The target was a putative bacterial toxin-antitoxin system toxin component of the PIN family, with the sequence MNTVPKEKKVKVVLDTNIIISGLIFQGKQRQVLNLFYKGSITVCISSPILKELSGVLYKKFNWDRKRIHNIIVKIGNKAILVNPREKISAVKEDADNRILECALESHCQFILSGDKKHLLPLKQYKGIRILSTAEFLKII

The starting binder was a nanobody (VHH), with the sequence QVQLVESGGGLVQVGGSLRLSCVVSGSVNSLNLIGWYRQAPGKRREMVADIIGGDDPGYAGSVKGRFTISRDNAKKTSYLQMNNVKPEDTGVYYCRLITLYVYWGQGTQVTVSS

The predicted pose of the binder on its target:
Amino acid sequence: MNTVPKEKKVKVVLDTNIIISGLIFQGKQRQVLNLFYKGSITVCISSPILKELSGVLYKKFNWDRKRIHNIIVKIGNKAILVNPREKISAVKEDADNRILECALESHCQFILSGDKKHLLPLKQYKGIRILSTAEFLKII
Amino acid sequence: QVQLVESGGGLVQVGGSLRLSCVVSGSVNSLNLIGWYRQAPGKRREMVADIIGGDDPGYAGSVKGRFTISRDNAKKTSYLQMNNVKPEDTGVYYCRLITLYVYWGQGTQVTVSS
Repeated sequence: MNTVPKEKKVKVVLDTNIIISGLIFQGKQRQVLNLFYKGSITVCISSPILKELSGVLYKKFNWDRKRIHNIIVKIGNKAILVNPREKISAVKEDADNRILECALESHCQFILSGDKKHLLPLKQYKGIRILSTAEFLKII
Repeated sequence: QVQLVESGGGLVQVGGSLRLSCVVSGSVNSLNLIGWYRQAPGKRREMVADIIGGDDPGYAGSVKGRFTISRDNAKKTSYLQMNNVKPEDTGVYYCRLITLYVYWGQGTQVTVSS
């Protein structure tokens, strides 16, 4: 009998700043994006996160719209796009609430964040662990 | 090739104690993120406890102070010590290991009786 359950790749939600740092700089965040691009981990994302990503790349990093479009398509084609049905107001910062609701909708195992003020101090949200990129890379 | 086998479940009286074990087999270098989840009938599977890295245990609020998770890397085994059990602790307890993949055991039944 060969009814062994198939293992599933770990699913993560990335804080917007993790994605930005991985796109712009060398380092641990880039390593996580590389795992995602090669299919070693599954990334879940939502339209609010993609919108924030686009806005920051445009306004703060001066990417032109064609370059932003290309990266949004690349990420969107590879990631699992979820549409959160539940609105979350668990923390003060609204962008962090969009991360939490994406994570809850996707049933991911981890949220990766560098936010030492709001997200990381929670340690977890409804059974979803919140880790720094360094902590995540040490585990896998 | 990775398999998780839980054991140690059974019937326990309210206020009593029980120790669950999860033996991991297969090609696994470490148990850097191993944990325990439980599911009562008609409810979602919920986190009970986990260990990240060497010595960073985490607990659900409902079990903090009563349950202790531990790990023996040489035996590739995780333990969940359940003390002062309550009726709401009844359910199927699952071991979970995360590497690049998520592995679950088959579960072990714990029933708390008055």

Residues are numbered sequentially along each chain, without an antibody numbering scheme. The site on the target comprised F110, R129 and L131 in strands, E135, K138 and I139 in helical structure, and the loop residues E7 to V10, S40, I41, Q109, K123, Q124, G127 and I140. All structures and binding effects described here came from computation rather than measurement. Each candidate carried one mutation of the reference, meaning the best design up to that point, and was compared with it.

With L100Q in CDR3, the first candidate was predicted to grip the target about as well as the starting nanobody. Neither could be placed on the target with confidence, so the exchange of a hydrophobic side chain for an amide could not be read in terms of contacts. Leucine was kept.

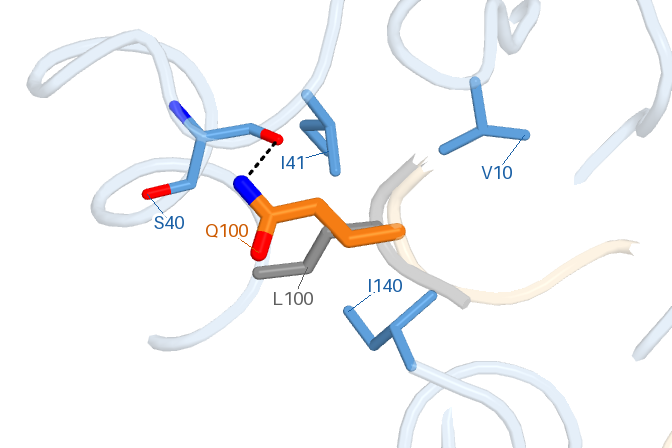
L100Q beside target V10, S40, I41 and I140, with the old side chain in gray, the new one in orange and target residues in blue. Only one of the repeated predictions is pictured each time, with dashes for its possible hydrogen bonds; the text counts only contacts that most of the models share.

With D50Q installed in CDR2, the nanobody was expected to be an inferior binder. The mutation removed a negative charge and lengthened the side chain, but the binding mode was uncertain both before and after, and no particular contact could be blamed. The starting design remained the reference.

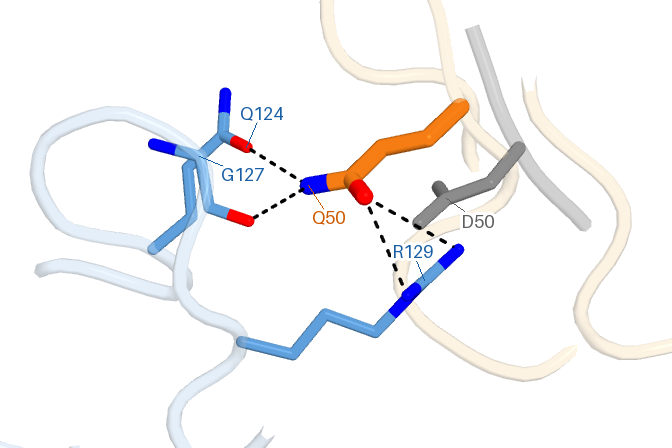
D50Q with target Q124, G127 and R129.

G54D, also in CDR2, was a predicted improvement and became the reference. The nanobody now adopted a well-defined pose, although D54 itself made no persistent contact with the target. Replacing a flexible glycine may have restricted the loop, or the added charge may have suited a site rich in basic residues; the contacts established neither explanation.

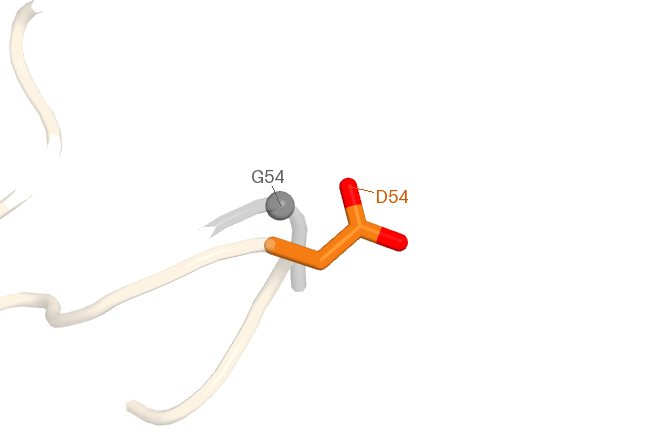
G54D, with no target residue near enough to be drawn.

With I51W in CDR2, the modelled grip was far worse. Isoleucine had only grazed target R129, yet with tryptophan the complex lost its defined arrangement. The bulky indole may have disturbed the shape of CDR2, which would make the position important despite its marginal contact. The mutation was discarded.

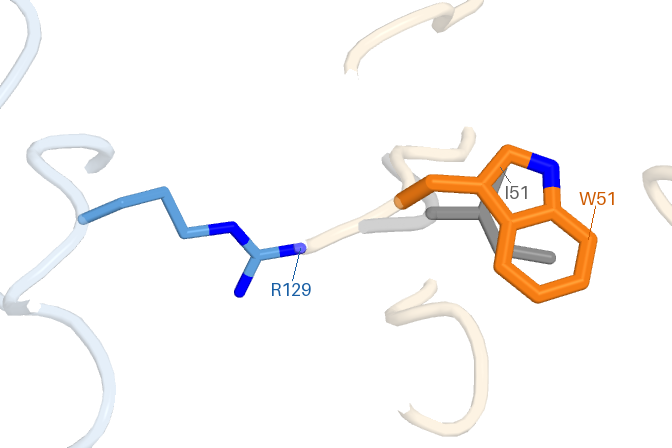
I51W next to target R129.

The candidate bearing T99I in CDR3 was computed to be a far inferior binder. Threonine had lain at the edge of contact with target V10 and I140. Although a more hydrophobic residue might seem suited to such neighbours, isoleucine left no reliable pose, perhaps because the loop needed the smaller size or the hydroxyl of threonine, which was retained.

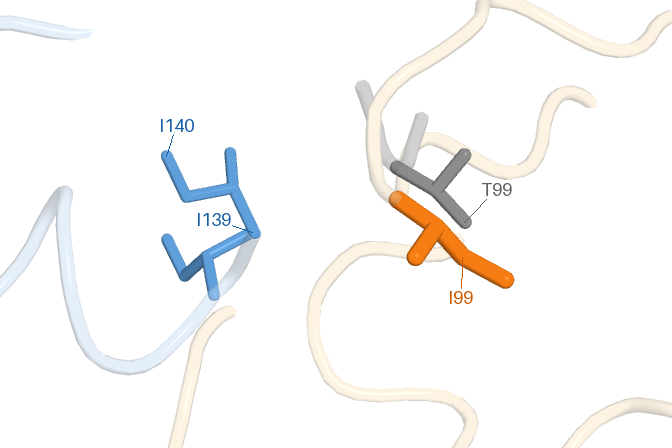
T99I with target I139 and I140.

L31N in CDR1 was predicted to be a large improvement. Leucine had made no lasting contact, whereas asparagine packed against target K138. The adjacent binder residue N32 also gained a hydrogen bond to the backbone of target I139, while binder I52 lost its packing against target L131. The small polar residue plausibly allowed CDR1 to settle against the helix. L31N joined G54D in the reference.

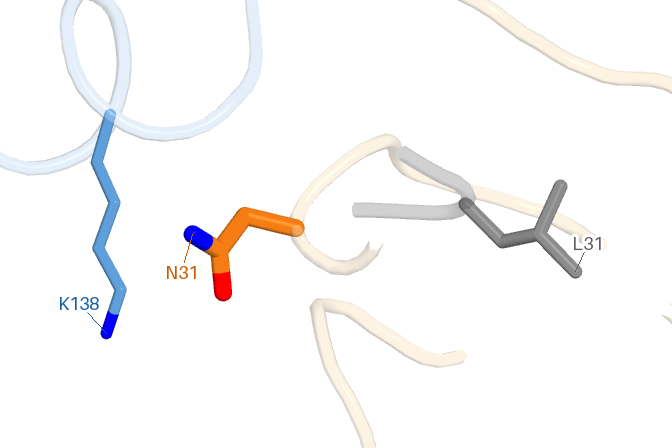
L31N beside target K138, with the old binder superimposed on the new pose.

With V102E in CDR3, the nanobody was predicted to hold the target far less well, and the reference stood. Glutamate preserved the backbone hydrogen bond with target K8 and the packing against target Q109, and even added a hydrogen bond to Q109. Elsewhere, however, binder N32 lost its bond to target I139 and binder I98 no longer rested on target V10. These losses apparently outweighed the local gain.

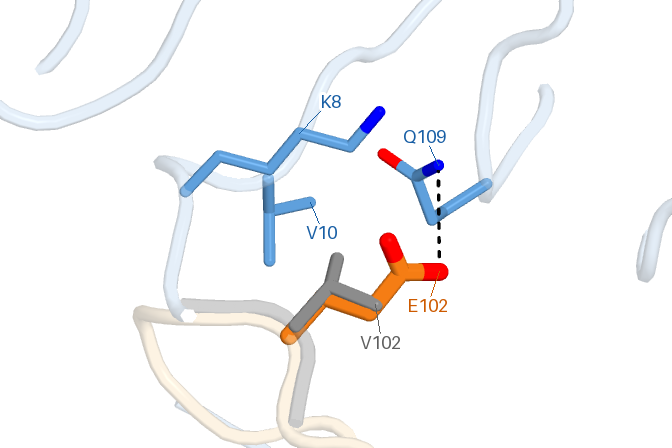
V102E among target K8, V10 and Q109.

Installing N31I in CDR1 gave a far inferior predicted binder, so asparagine was kept. Like the original leucine, isoleucine found no stable partner, and the packing against target K138 disappeared. Binder N32 shifted its hydrogen bond from the backbone of target I139 to that of K138, and binder L33 came against target I139. Both aliphatic residues thus seemed to seat CDR1 less favorably than asparagine did.

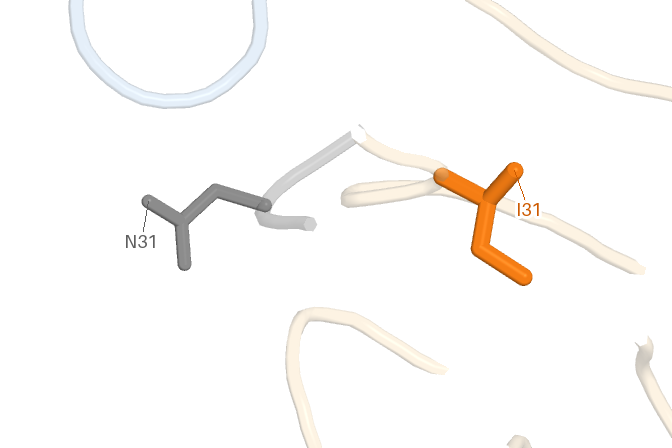
N31I, with the old binder superimposed on the new pose and no target residue close enough to show.

D56Q in CDR2 was computed to be essentially neutral and was not adopted. Glutamine retained the backbone hydrogen bond to target R129 but gave up the salt bridge with it. That ion pair therefore appeared to contribute little on balance, possibly because the acidic target residue E135 also lay nearby.

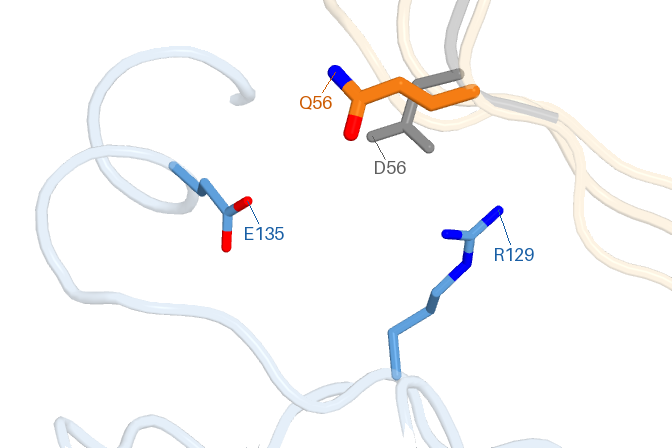
D56Q with target R129 and E135.

With D50S in CDR2, the predicted grip weakened. Aspartate had formed a salt bridge with target R129, which serine replaced with two hydrogen bonds, one involving backbone, while binder M47 gained packing against target G127. Neutral contacts seemed an incomplete substitute for charge pairing here, in contrast to position 56, and aspartate stayed.

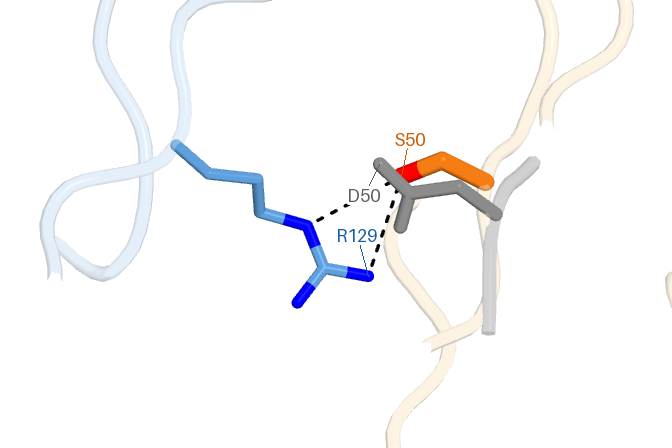
D50S beside target R129.

With G58A installed in CDR2, the nanobody was expected to be a superior binder. Glycine had scarcely reached target R129, whereas alanine packed against both K123 and R129. Around it, binder M47 came against target G127, binder D50 added packing with target R129, and binder D56 gained a salt bridge with target K123. The methyl group probably filled a small gap and steadied its surroundings. G58A was carried forward with L31N/G54D.

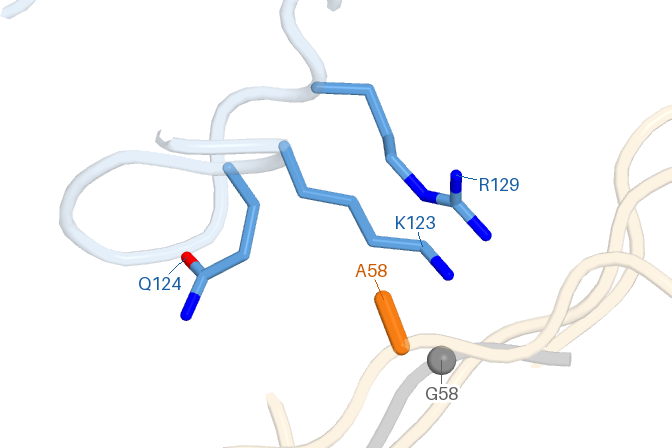
G58A with target K123, Q124 and R129.

P57Y, at the neighbouring position, made little predicted difference. Proline and tyrosine each formed a backbone hydrogen bond to target K123, and the aromatic ring added no contact. The position seemed to act through its main chain, which would explain its tolerance of such dissimilar residues. The reference was unchanged.

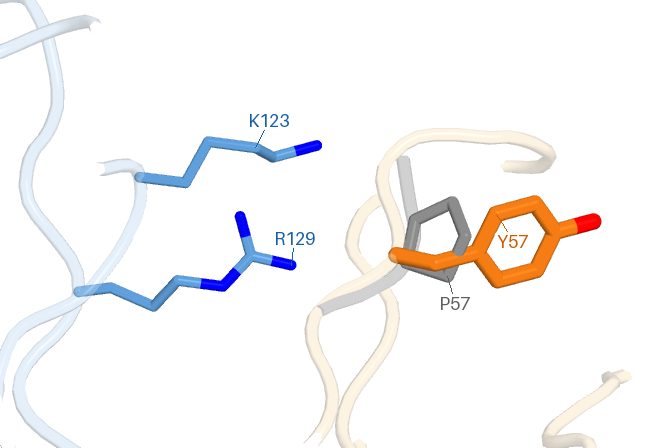
P57Y near target K123 and R129.

With I98S in CDR3, the nanobody was modelled as gripping the target less well. Isoleucine had spanned target V10, Q109 and F110, but serine reached only F110, and the binder framework residue Y37 lost its hydrogen bond to the backbone of target G127. A short polar side chain was presumably unable to cover this largely hydrophobic patch. Isoleucine was retained.

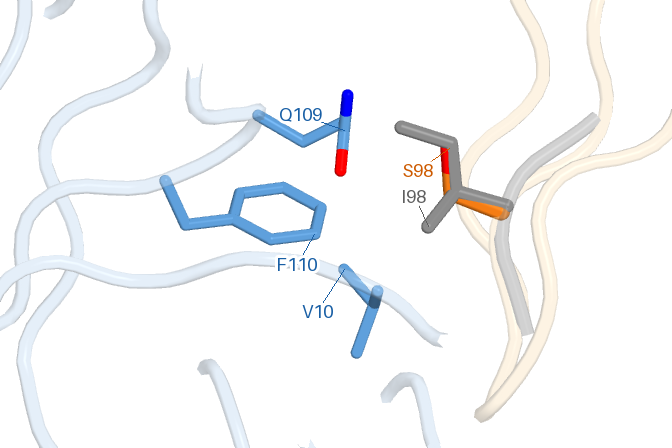
I98S with target V10, Q109 and F110.

Y103H in CDR3 yielded what was predicted to be an equivalent binder, and it was not carried forward. Either ring lay against target E7. Binder I98 lost its contact with target Q109 at no evident cost, which suggested that the penalty for I98S had arisen mainly from its other losses.

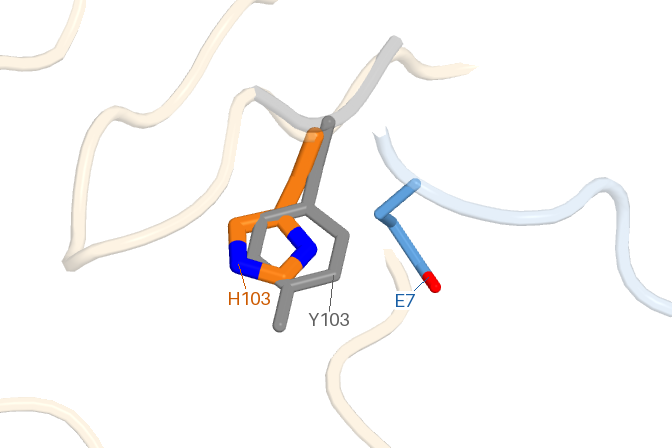
Y103H beside target E7.

V102E, now tried on the reference containing G58A, was a predicted setback and was again rejected. The backbone bond with target K8 and the packing against target Q109 persisted, and binder M47 gained contact with target Q124. As before, binder N32 lost its bond to target I139 and binder I98 its packing against target V10. The recurrence suggested that glutamate altered the seating of the nanobody well beyond its own position.

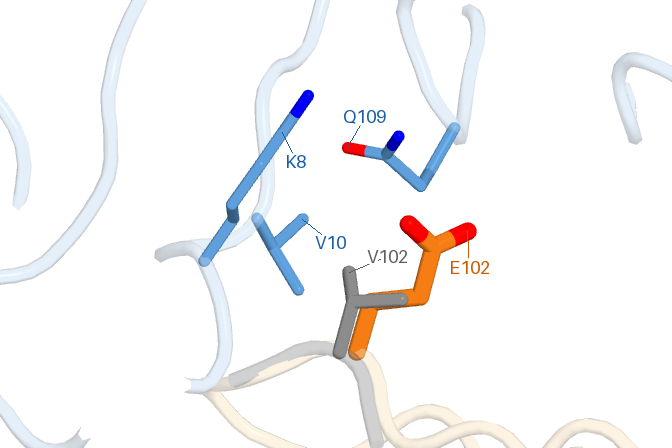
V102E with target K8, V10 and Q109.

With D50I in CDR2, the computed grip was far worse. Aspartate had both packed against target R129 and paired with its charge, whereas the isoleucine candidate could not be reliably positioned at all. A branched hydrocarbon offers arginine neither a countercharge nor a hydrogen bond, which may explain why it cost more than serine had. Aspartate was again kept.

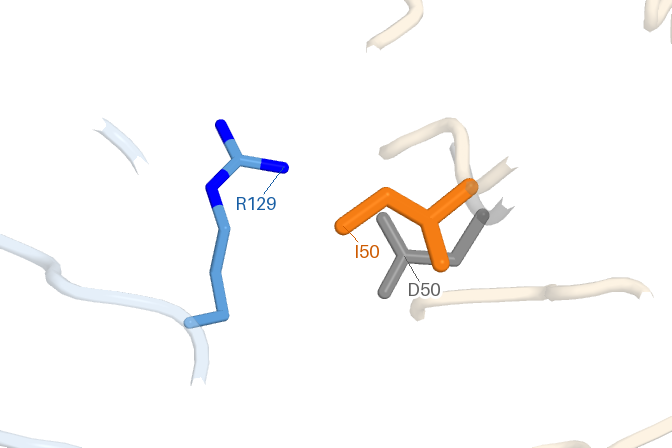
D50I next to target R129.

With Y59Q installed in CDR2, the nanobody was expected to be an equivalent binder. Tyrosine and glutamine both made only glancing contact with target Q124, so the aromatic ring appeared to supply little to the interface. The reference kept its tyrosine.

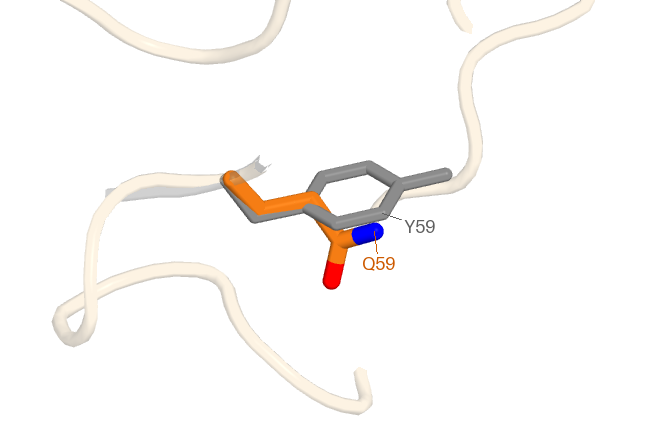
Y59Q, with no target residue within drawing distance.

Y59R was predicted to be neither a gain nor a loss. Arginine likewise only brushed target Q124, and its positive charge found no partner on the target. The similar outcomes for aromatic, neutral polar and basic side chains were consistent with a peripheral position, and the mutation was not adopted.

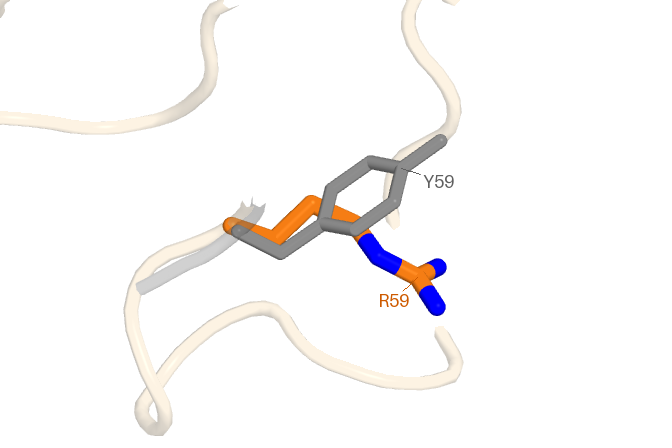
Y59R, with no target residue close enough to appear.

The best design overall was therefore L31N/G54D/G58A, which had a confidently modelled interface and was predicted to bind far better than the starting nanobody. Its sequence was QVQLVESGGGLVQVGGSLRLSCVVSGSVNSNNLIGWYRQAPGKRREMVADIIGDDDPAYAGSVKGRFTISRDNAKKTSYLQMNNVKPEDTGVYYCRLITLYVYWGQGTQVTVSS

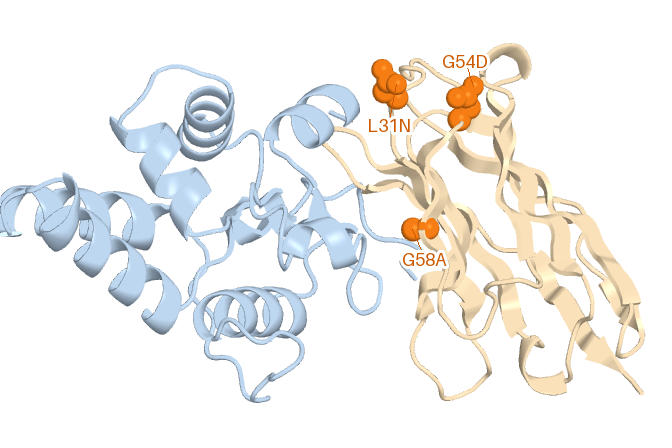
The whole final complex, with the target in pale blue, the binder in pale orange and the side chains that differ from the start as orange spheres.

Taken together, the predictions favored a binder that met target R129 and K123 with an acidic, closely fitting CDR2. Aspartate at binder position 50 was preferred to glutamine, serine and isoleucine, and alanine at 58 supplied packing that glycine lacked, while binder I52 lay against target R129 and I139 and the binder framework residues Y37 and M47 engaged target G127. Aspartate at 54 helped without a steady contact. In CDR1, asparagine at 31 was favored, probably for positioning binder N32 at the backbone of target I139, since its own contact with target K138 was not evident in the final complex. In CDR3, the preferred arrangement had a hydrophobic isoleucine at 98 over target V10 and F110, with binder L100 and V102 pairing through their backbones with target V10 and K8, and binder Y101 lying along target E7 to K9.

Binder positions 56, 57, 59 and 103 tolerated the substitutions tried, without predicted benefit. The changes the predictions disfavored were leucine or isoleucine at 31, loss of the charge at 50, serine at 98, glutamate at 102, and bulkier hydrophobic residues at 51 and 99, even though those two positions had made only marginal contact with the target.